# Reshaping a nanobody against a cupin protein

The surface our nanobody covered, on a cupin type-2 domain-containing protein, brought together two main pieces of the chain: short helices and a loop near the N-terminus, and a strand near the C-terminus.

Here is the target: MRDFPEFMKSSLNRISSKEQNTKDIEGYFYNGADGSQMAFWTCHSDRISKKHTHEFVEYMVCVSGQYTVIMNDKEYVLNPGDEILIPKGTEQWGKCIAGTRTIHAFGGKRIHGESES

And the starting nanobody: EVQLVESGGGLVQPGGSLRLSCAASGRTDNIILMAWYRQAPGKGRELVAGIFDDGGLDYADSVKGRFTISRDNAKNTLYLQMNSLRPEDTAVYYCVAVVYERLRPGGPTVRRYTYWGQGTLVTVSS

In silico complex, binder last:
Amino acid sequence: MRDFPEFMKSSLNRISSKEQNTKDIEGYFYNGADGSQMAFWTCHSDRISKKHTHEFVEYMVCVSGQYTVIMNDKEYVLNPGDEILIPKGTEQWGKCIAGTRTIHAFGGKRIHGESES
Amino acid sequence: EVQLVESGGGLVQPGGSLRLSCAASGRTDNIILMAWYRQAPGKGRELVAGIFDDGGLDYADSVKGRFTISRDNAKNTLYLQMNSLRPEDTAVYYCVAVVYERLRPGGPTVRRYTYWGQGTLVTVSS
């Protein structure tokens, strides 16, 4: 496993498997000033994610390994360097091999901070 | 709702040791991070040490090798063992817990809440 970017490596930005309802992931997130959110993920084992939908657009890049996105009854295989845009409201799920790393850009927040307003 | 109660602060000579404790109570099932932060006079708040729910540890460079964070899972109590204390460690130490709440049942999106203890003063002086 290669290291995560130093600017996001703190316990406050660490993503919990409990929050994501998945095992054997390691991840960190970064908040954009515009309300967007970036996340770096590493899957430490072969895994299949639960079906889910986001209330925002998602853009994903495979960095290493292989990630397969399933949406609209089609499989999209992402090898390193491949990218995909997942439209808002699209039911999706995915599968990956151990060691797969991906970068995600969310057009909204997957992990919200405390609501002050 | 999580309540955090710190104890163990005090006055100690340079080179000495202290052990801080933080008891967490309330709805503790969703705690994903417990940590110690400190605030020295005239300075901002800084992370001292944190322990993530998967056991991952985070230490400030200034305390590595001298401070040890640990957690008693049965008691929901966080500890900070502080050895080889220096005058620069003088600060109010705060216990922090981060919890999550799922926005929709079964959904992928969560909200995080941060709870702070009242703080305990550590003074390292001759």

Numbering runs sequentially along each chain, not by an antibody scheme. Nothing was measured: the structures were predicted, and every effect on binding was judged from the computed interface. We compare each mutant with the best design up to that point, the template.

## Y100F

Y100F was computed to be favorable and became the template. In CDR3, both the old ring and the new one rested against target K18 and E19. The tyrosine hydroxyl was apparently dispensable, though the contacts did not reveal why removing it helped.

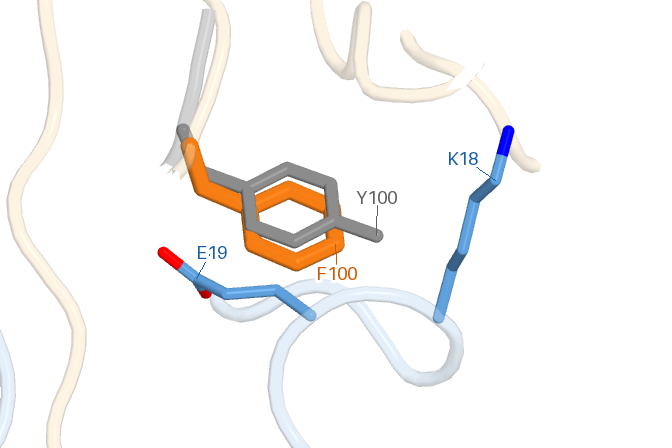
Y100F beside target K18 and E19, with the old side chain gray, the new one orange and target residues blue. In every panel, a dashed line is a polar contact in that particular model; a bond that most other predictions lack is treated as absent in the text.

## I31P+F52D+V98T+R102Q

I31P+F52D+V98T+R102Q ranked far worse, and the nanobody could no longer be placed reliably. Binder F52 had covered target R14, I15 and S16, while binder R102 had hydrogen-bonded to the backbone of target E19. The other two positions had made little contact, but could have affected loop shape, so no single change took the blame.

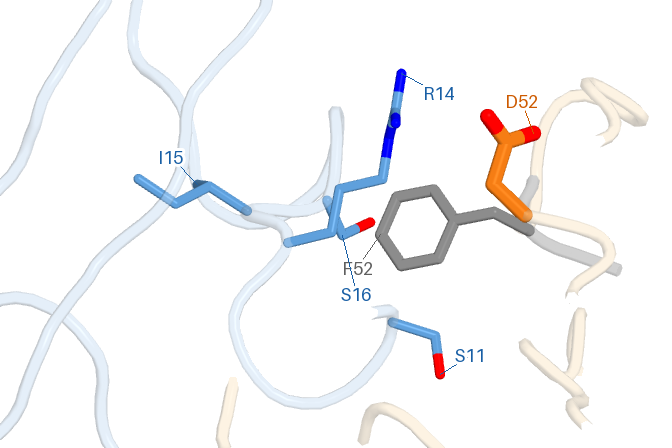
F52D with target S11, R14, I15 and S16.

## F52H

With F52H, the modelled interaction stayed about the same, and so the template was kept. This CDR2 ring still touched target R14, but traded I15 and S16 for S11. The site seemed to tolerate a smaller, more polar ring.

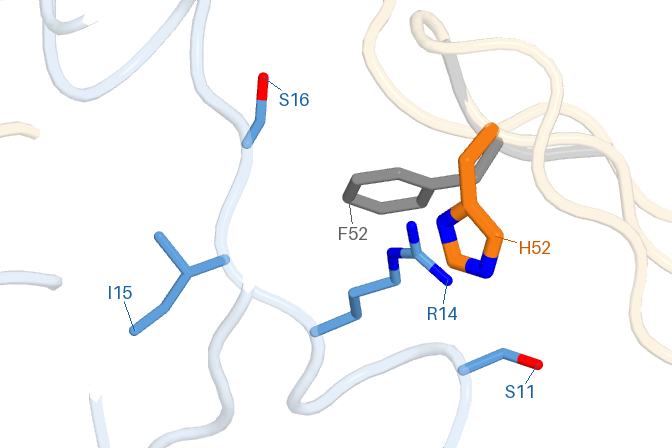
F52H with target S11, R14, I15 and S16.

## R112Q

R112Q was expected to hurt badly, leaving no trustworthy pose. Consider what this CDR3 arginine had done on the target: it formed a salt bridge with E19, hydrogen-bonded to the backbone of L12 and R14, and lay against F29 and I111. Its own backbone paired with target H112 and E114. Glutamine, shorter and neutral, probably could not tie those pieces together.

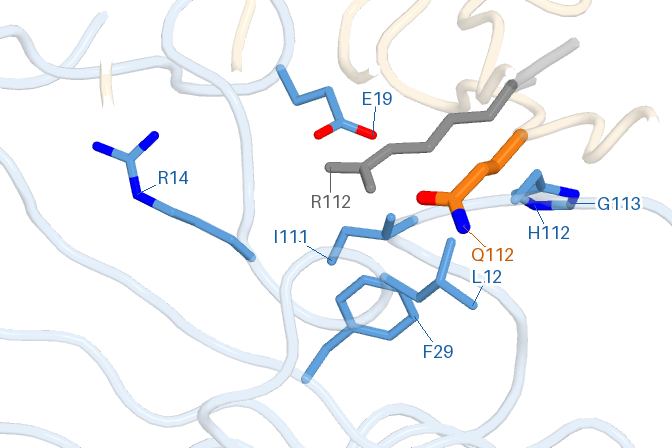
R112Q among target L12, R14, E19, F29 and I111.

## L33G+F52L+D54R+V110G

The modelled interaction got much weaker with L33G+F52L+D54R+V110G, and the docking became uncertain. D54R replaced a salt bridge to target R14 with a like charge. The glycines removed side chains that had touched target S11, E19 and I111, and F52L removed a ring. Any of these could have contributed.

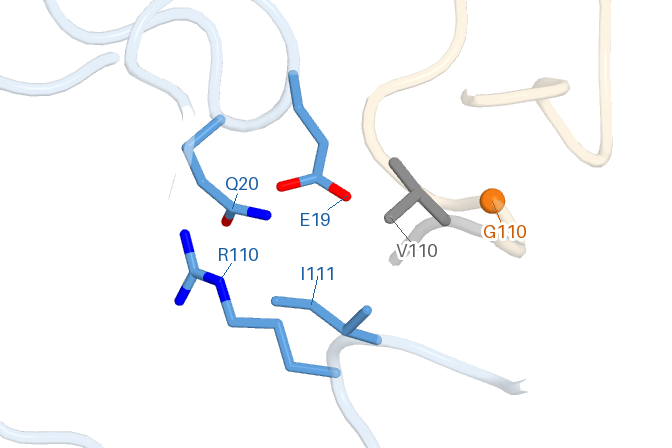
V110G, laid onto the template's pose, near target E19, Q20, R110 and I111.

## F100R

F100R was computed to be strongly unfavorable. The phenyl ring had leaned on target K18 and E19; arginine produced no dependable complex. You might have expected it to pair with that glutamate, but the lysine sat right alongside. The patch probably preferred a neutral ring against the hydrocarbon parts of those side chains.

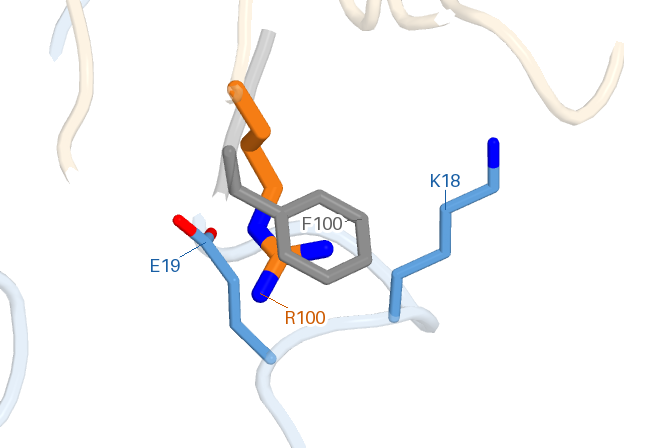
F100R beside target K18 and E19.

## F52Q+D53W+P108N+R112H

Next came F52Q+D53W+P108N+R112H, which ranked much worse and gave no clear pose. It removed the CDR2 ring, an aspartate hydrogen-bonded to target S16, and a proline resting on target H52 and H54. Given the R112Q result, losing the arginine may have been enough by itself.

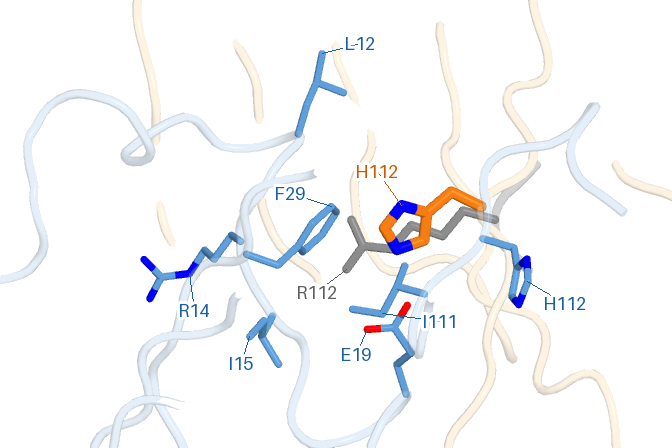
R112H, laid onto the template's pose, among target L12, R14, E19, F29 and I111.

## F52A+F100D+T109W+R111S

F52A+F100D+T109W+R111S was expected to hurt severely, and its placement was unreliable. Two contacting rings disappeared, one replaced by an acid beside target E19. A bulky tryptophan arrived where threonine had met target R110, and serine probably lacked the reach of binder R111 along target H112, G113, E114 and E116. These effects could not be separated.

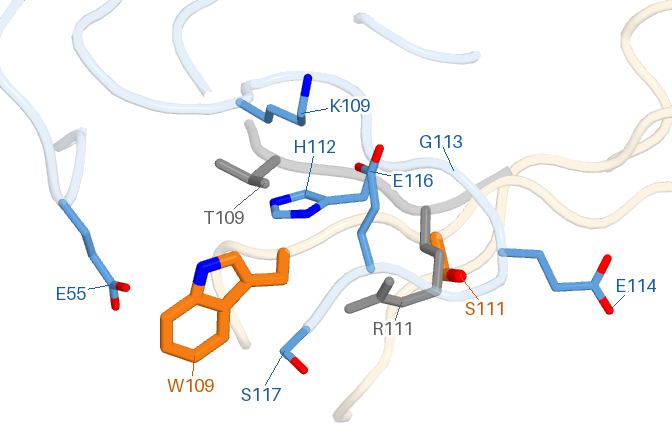
R111S and T109W, laid onto the template's pose, near target E55, K109, H112, E114 and E116.

## L33F+F52H+V99S+T109D

With L33F+F52H+V99S+T109D, the modelled interaction got stronger, and all four changes entered the template. In CDR1, the larger F33 reached target L12 as well as S11. In CDR3, D109 gave up threonine's contact with target R110 for a hydrogen bond to target H54, a natural partner for a carboxylate. Nearby, binder R102 and G106 gained contacts with target N21, and binder P108 with target R110.

Binder H52 sat against target S11 and R14, while position 99 still made no lasting contact. Because F52H alone had been neutral, the gain probably involved the other changes, but none was tested alone.

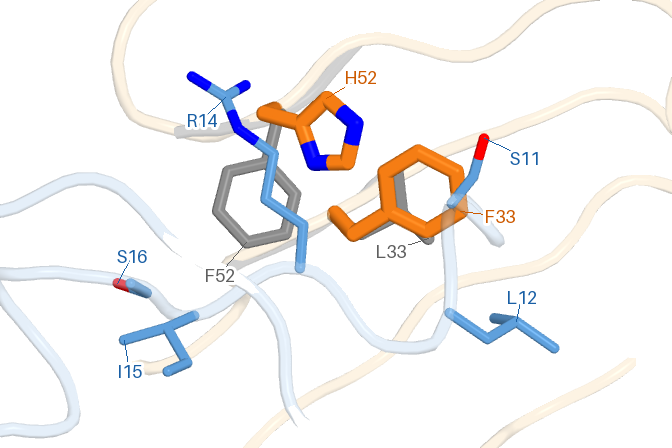
F52H and L33F with target S11, L12, R14, I15 and S16.

## T114I

T114I ranked about level with the template and was not kept. Threonine had only grazed target E114, whereas isoleucine rested on both E114 and L12. Elsewhere, CDR3 lost its contacts with target N21, and binder P108 exchanged target R110 for H54. Gains and losses may have cancelled.

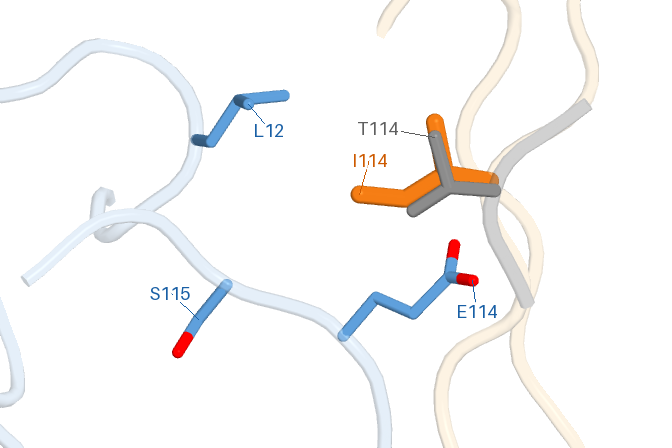
T114I near target L12, E114 and S115.

## G56R+F100I+D109G+Y115F

G56R+F100I+D109G+Y115F was computed to be highly unfavorable. Binder R56 gained a salt bridge with target E26, but brought its positive charge close to target R14. Binder I100 still touched target K18 and E19, glycine lost the bond to target H54, and binder F115 stayed off the interface. Although framework Y37 reached target L12, hydrogen bonds to target K18 and E19 disappeared. Repulsion and lost polar contacts plausibly outweighed the additions.

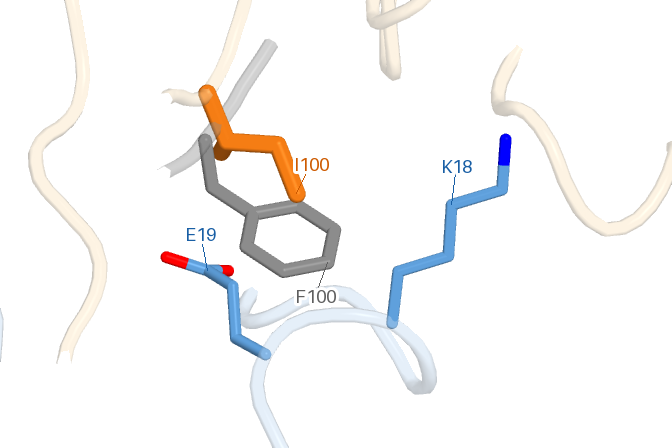
F100I beside target K18 and E19.

## H52R+G56R+D109N+R112S

H52R+G56R+D109N+R112S made the modelled interaction far weaker, with no credible docking. Serine could hardly replace the network around binder R112. The mutant also put two arginines near target R14 and neutralized the partner of target H54, so several causes were possible.

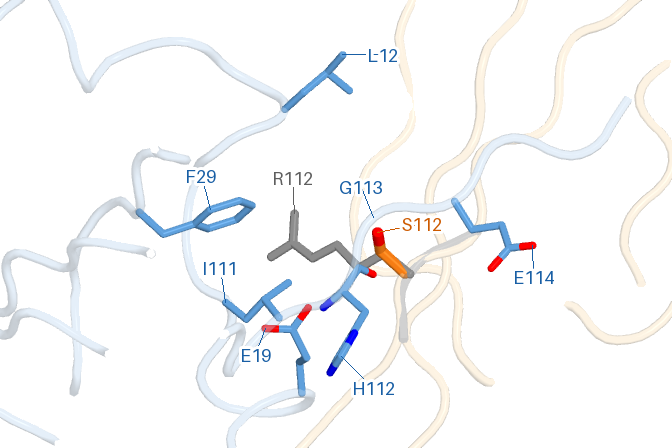
R112S, laid onto the template's pose, among target L12, E19, F29 and I111.

## D29S+D53R+R112Q+Y115R

D29S+D53R+R112Q+Y115R ranked far worse and could not be positioned with confidence. Binder D29 had hydrogen-bonded through its backbone to target K18, and binder D53 had bonded to target S16. Since R112Q had been so damaging alone, we learned little about its companions.

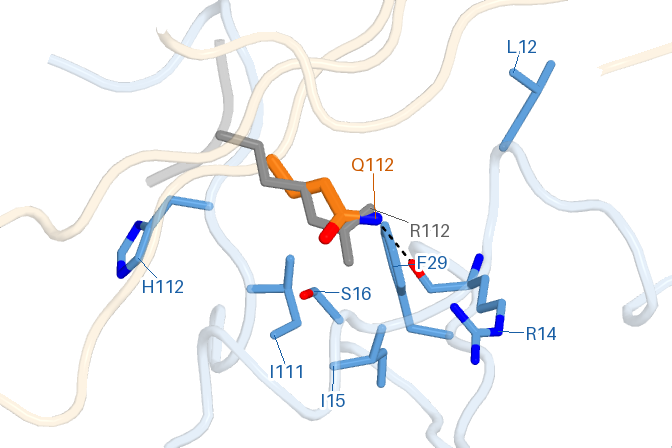
R112Q among target L12, R14, F29, I111 and H112.

## F100Q+D109Y+R111G+T114S

F100Q+D109Y+R111G+T114S was expected to hurt greatly, and no reliable pose emerged. CDR3 lost its ring against target K18 and E19, its carboxylate at target H54, and an arginine lying along target H112 and E114. Glycine may also have loosened the segment that paired with the target strand.

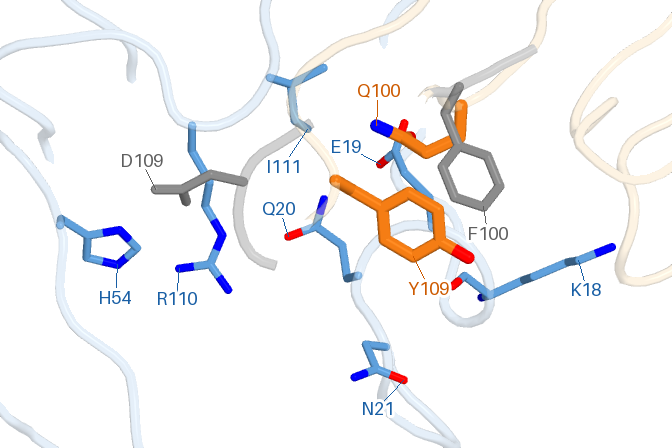
D109Y and F100Q, laid onto the template's pose, near target K18, E19, H54 and R110.

## Y115F

Y115F was computed to be roughly neutral, and the template kept its tyrosine. Neither ring made steady contact from this end of CDR3, so the hydroxyl presumably had little to offer the interface.

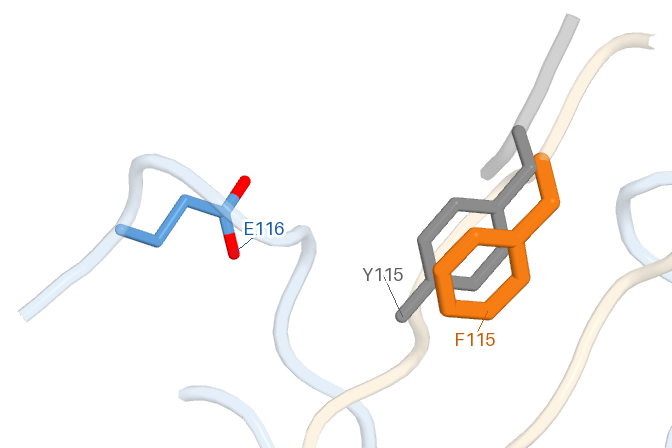
Y115F with target E116.

## I32A

For I32A, the modelled interaction got weaker. This CDR1 isoleucine had touched target S16 and E19; alanine reached only E19. Binder D53 added contacts with target S17 and K18, while CDR3 lost contacts with target N21 and R110. The larger side chain probably filled space that alanine could not.

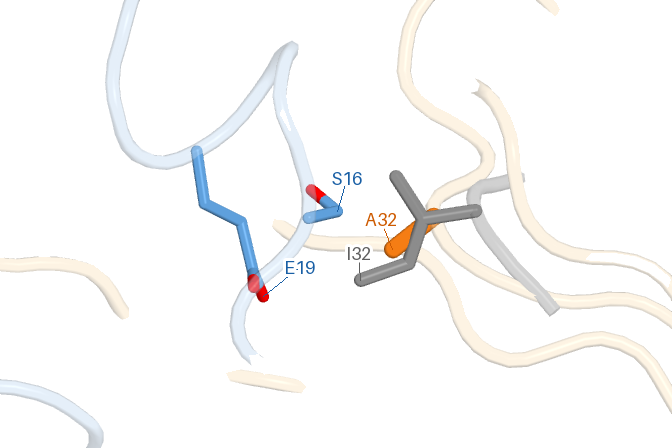
I32A beside target S16 and E19.

## R111H

R111H was expected to make little difference and was not carried forward. Histidine stayed against target H112 but let go of E114, suggesting that this CDR3 position did not require arginine's length or full charge.

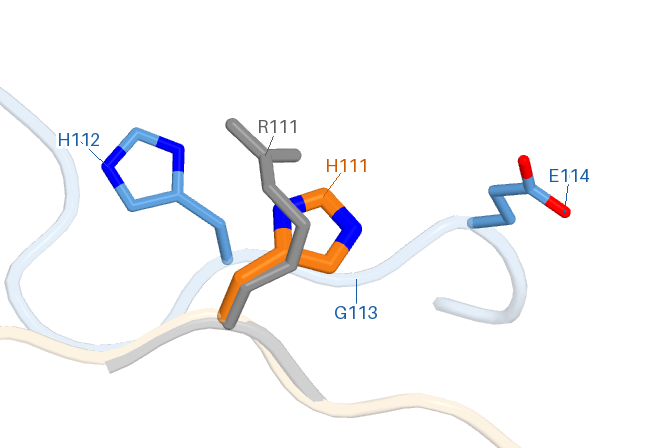
R111H with target H112, G113 and E114.

## Y100F+L33F+F52H+V99S+T109D

The best design overall carried these five changes. It ranked far better than the starting nanobody, and its interface was predicted with confidence.

Its sequence was: EVQLVESGGGLVQPGGSLRLSCAASGRTDNIIFMAWYRQAPGKGRELVAGIHDDGGLDYADSVKGRFTISRDNAKNTLYLQMNSLRPEDTAVYYCVAVSFERLRPGGPDVRRYTYWGQGTLVTVSS

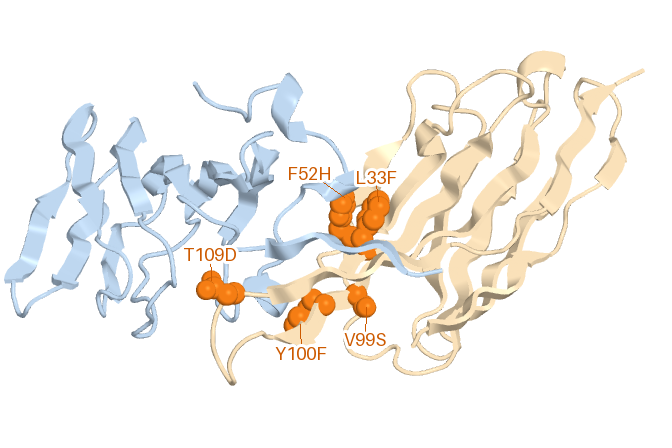
The final complex, with the target pale blue, the nanobody pale orange and side chains that differ from the start as orange spheres.

So what did this target want? Above all, the predictions favored arginine at binder position 112, reaching target E19 and the backbone of L12 and R14, while binder V110 and R112 paired their backbones with the target strand. They also favored a neutral ring at binder position 100, phenylalanine over tyrosine, and the hydrophobic bulk of isoleucine at 32.

Around that core, the preferred design placed F33 against target S11 and L12, and aspartates at binder positions 53, 54 and 109 against target S16, R14 and H54, respectively, although none of these was tested alone. Binder positions 52, 111, 114 and 115 each tolerated a substitution.

The predictions argued against replacing binder R112, putting arginine at 100, or trimming 32 to alanine. More tentatively, they discouraged adding positive charge near target R14 or glycine within the strand-pairing stretch of CDR3.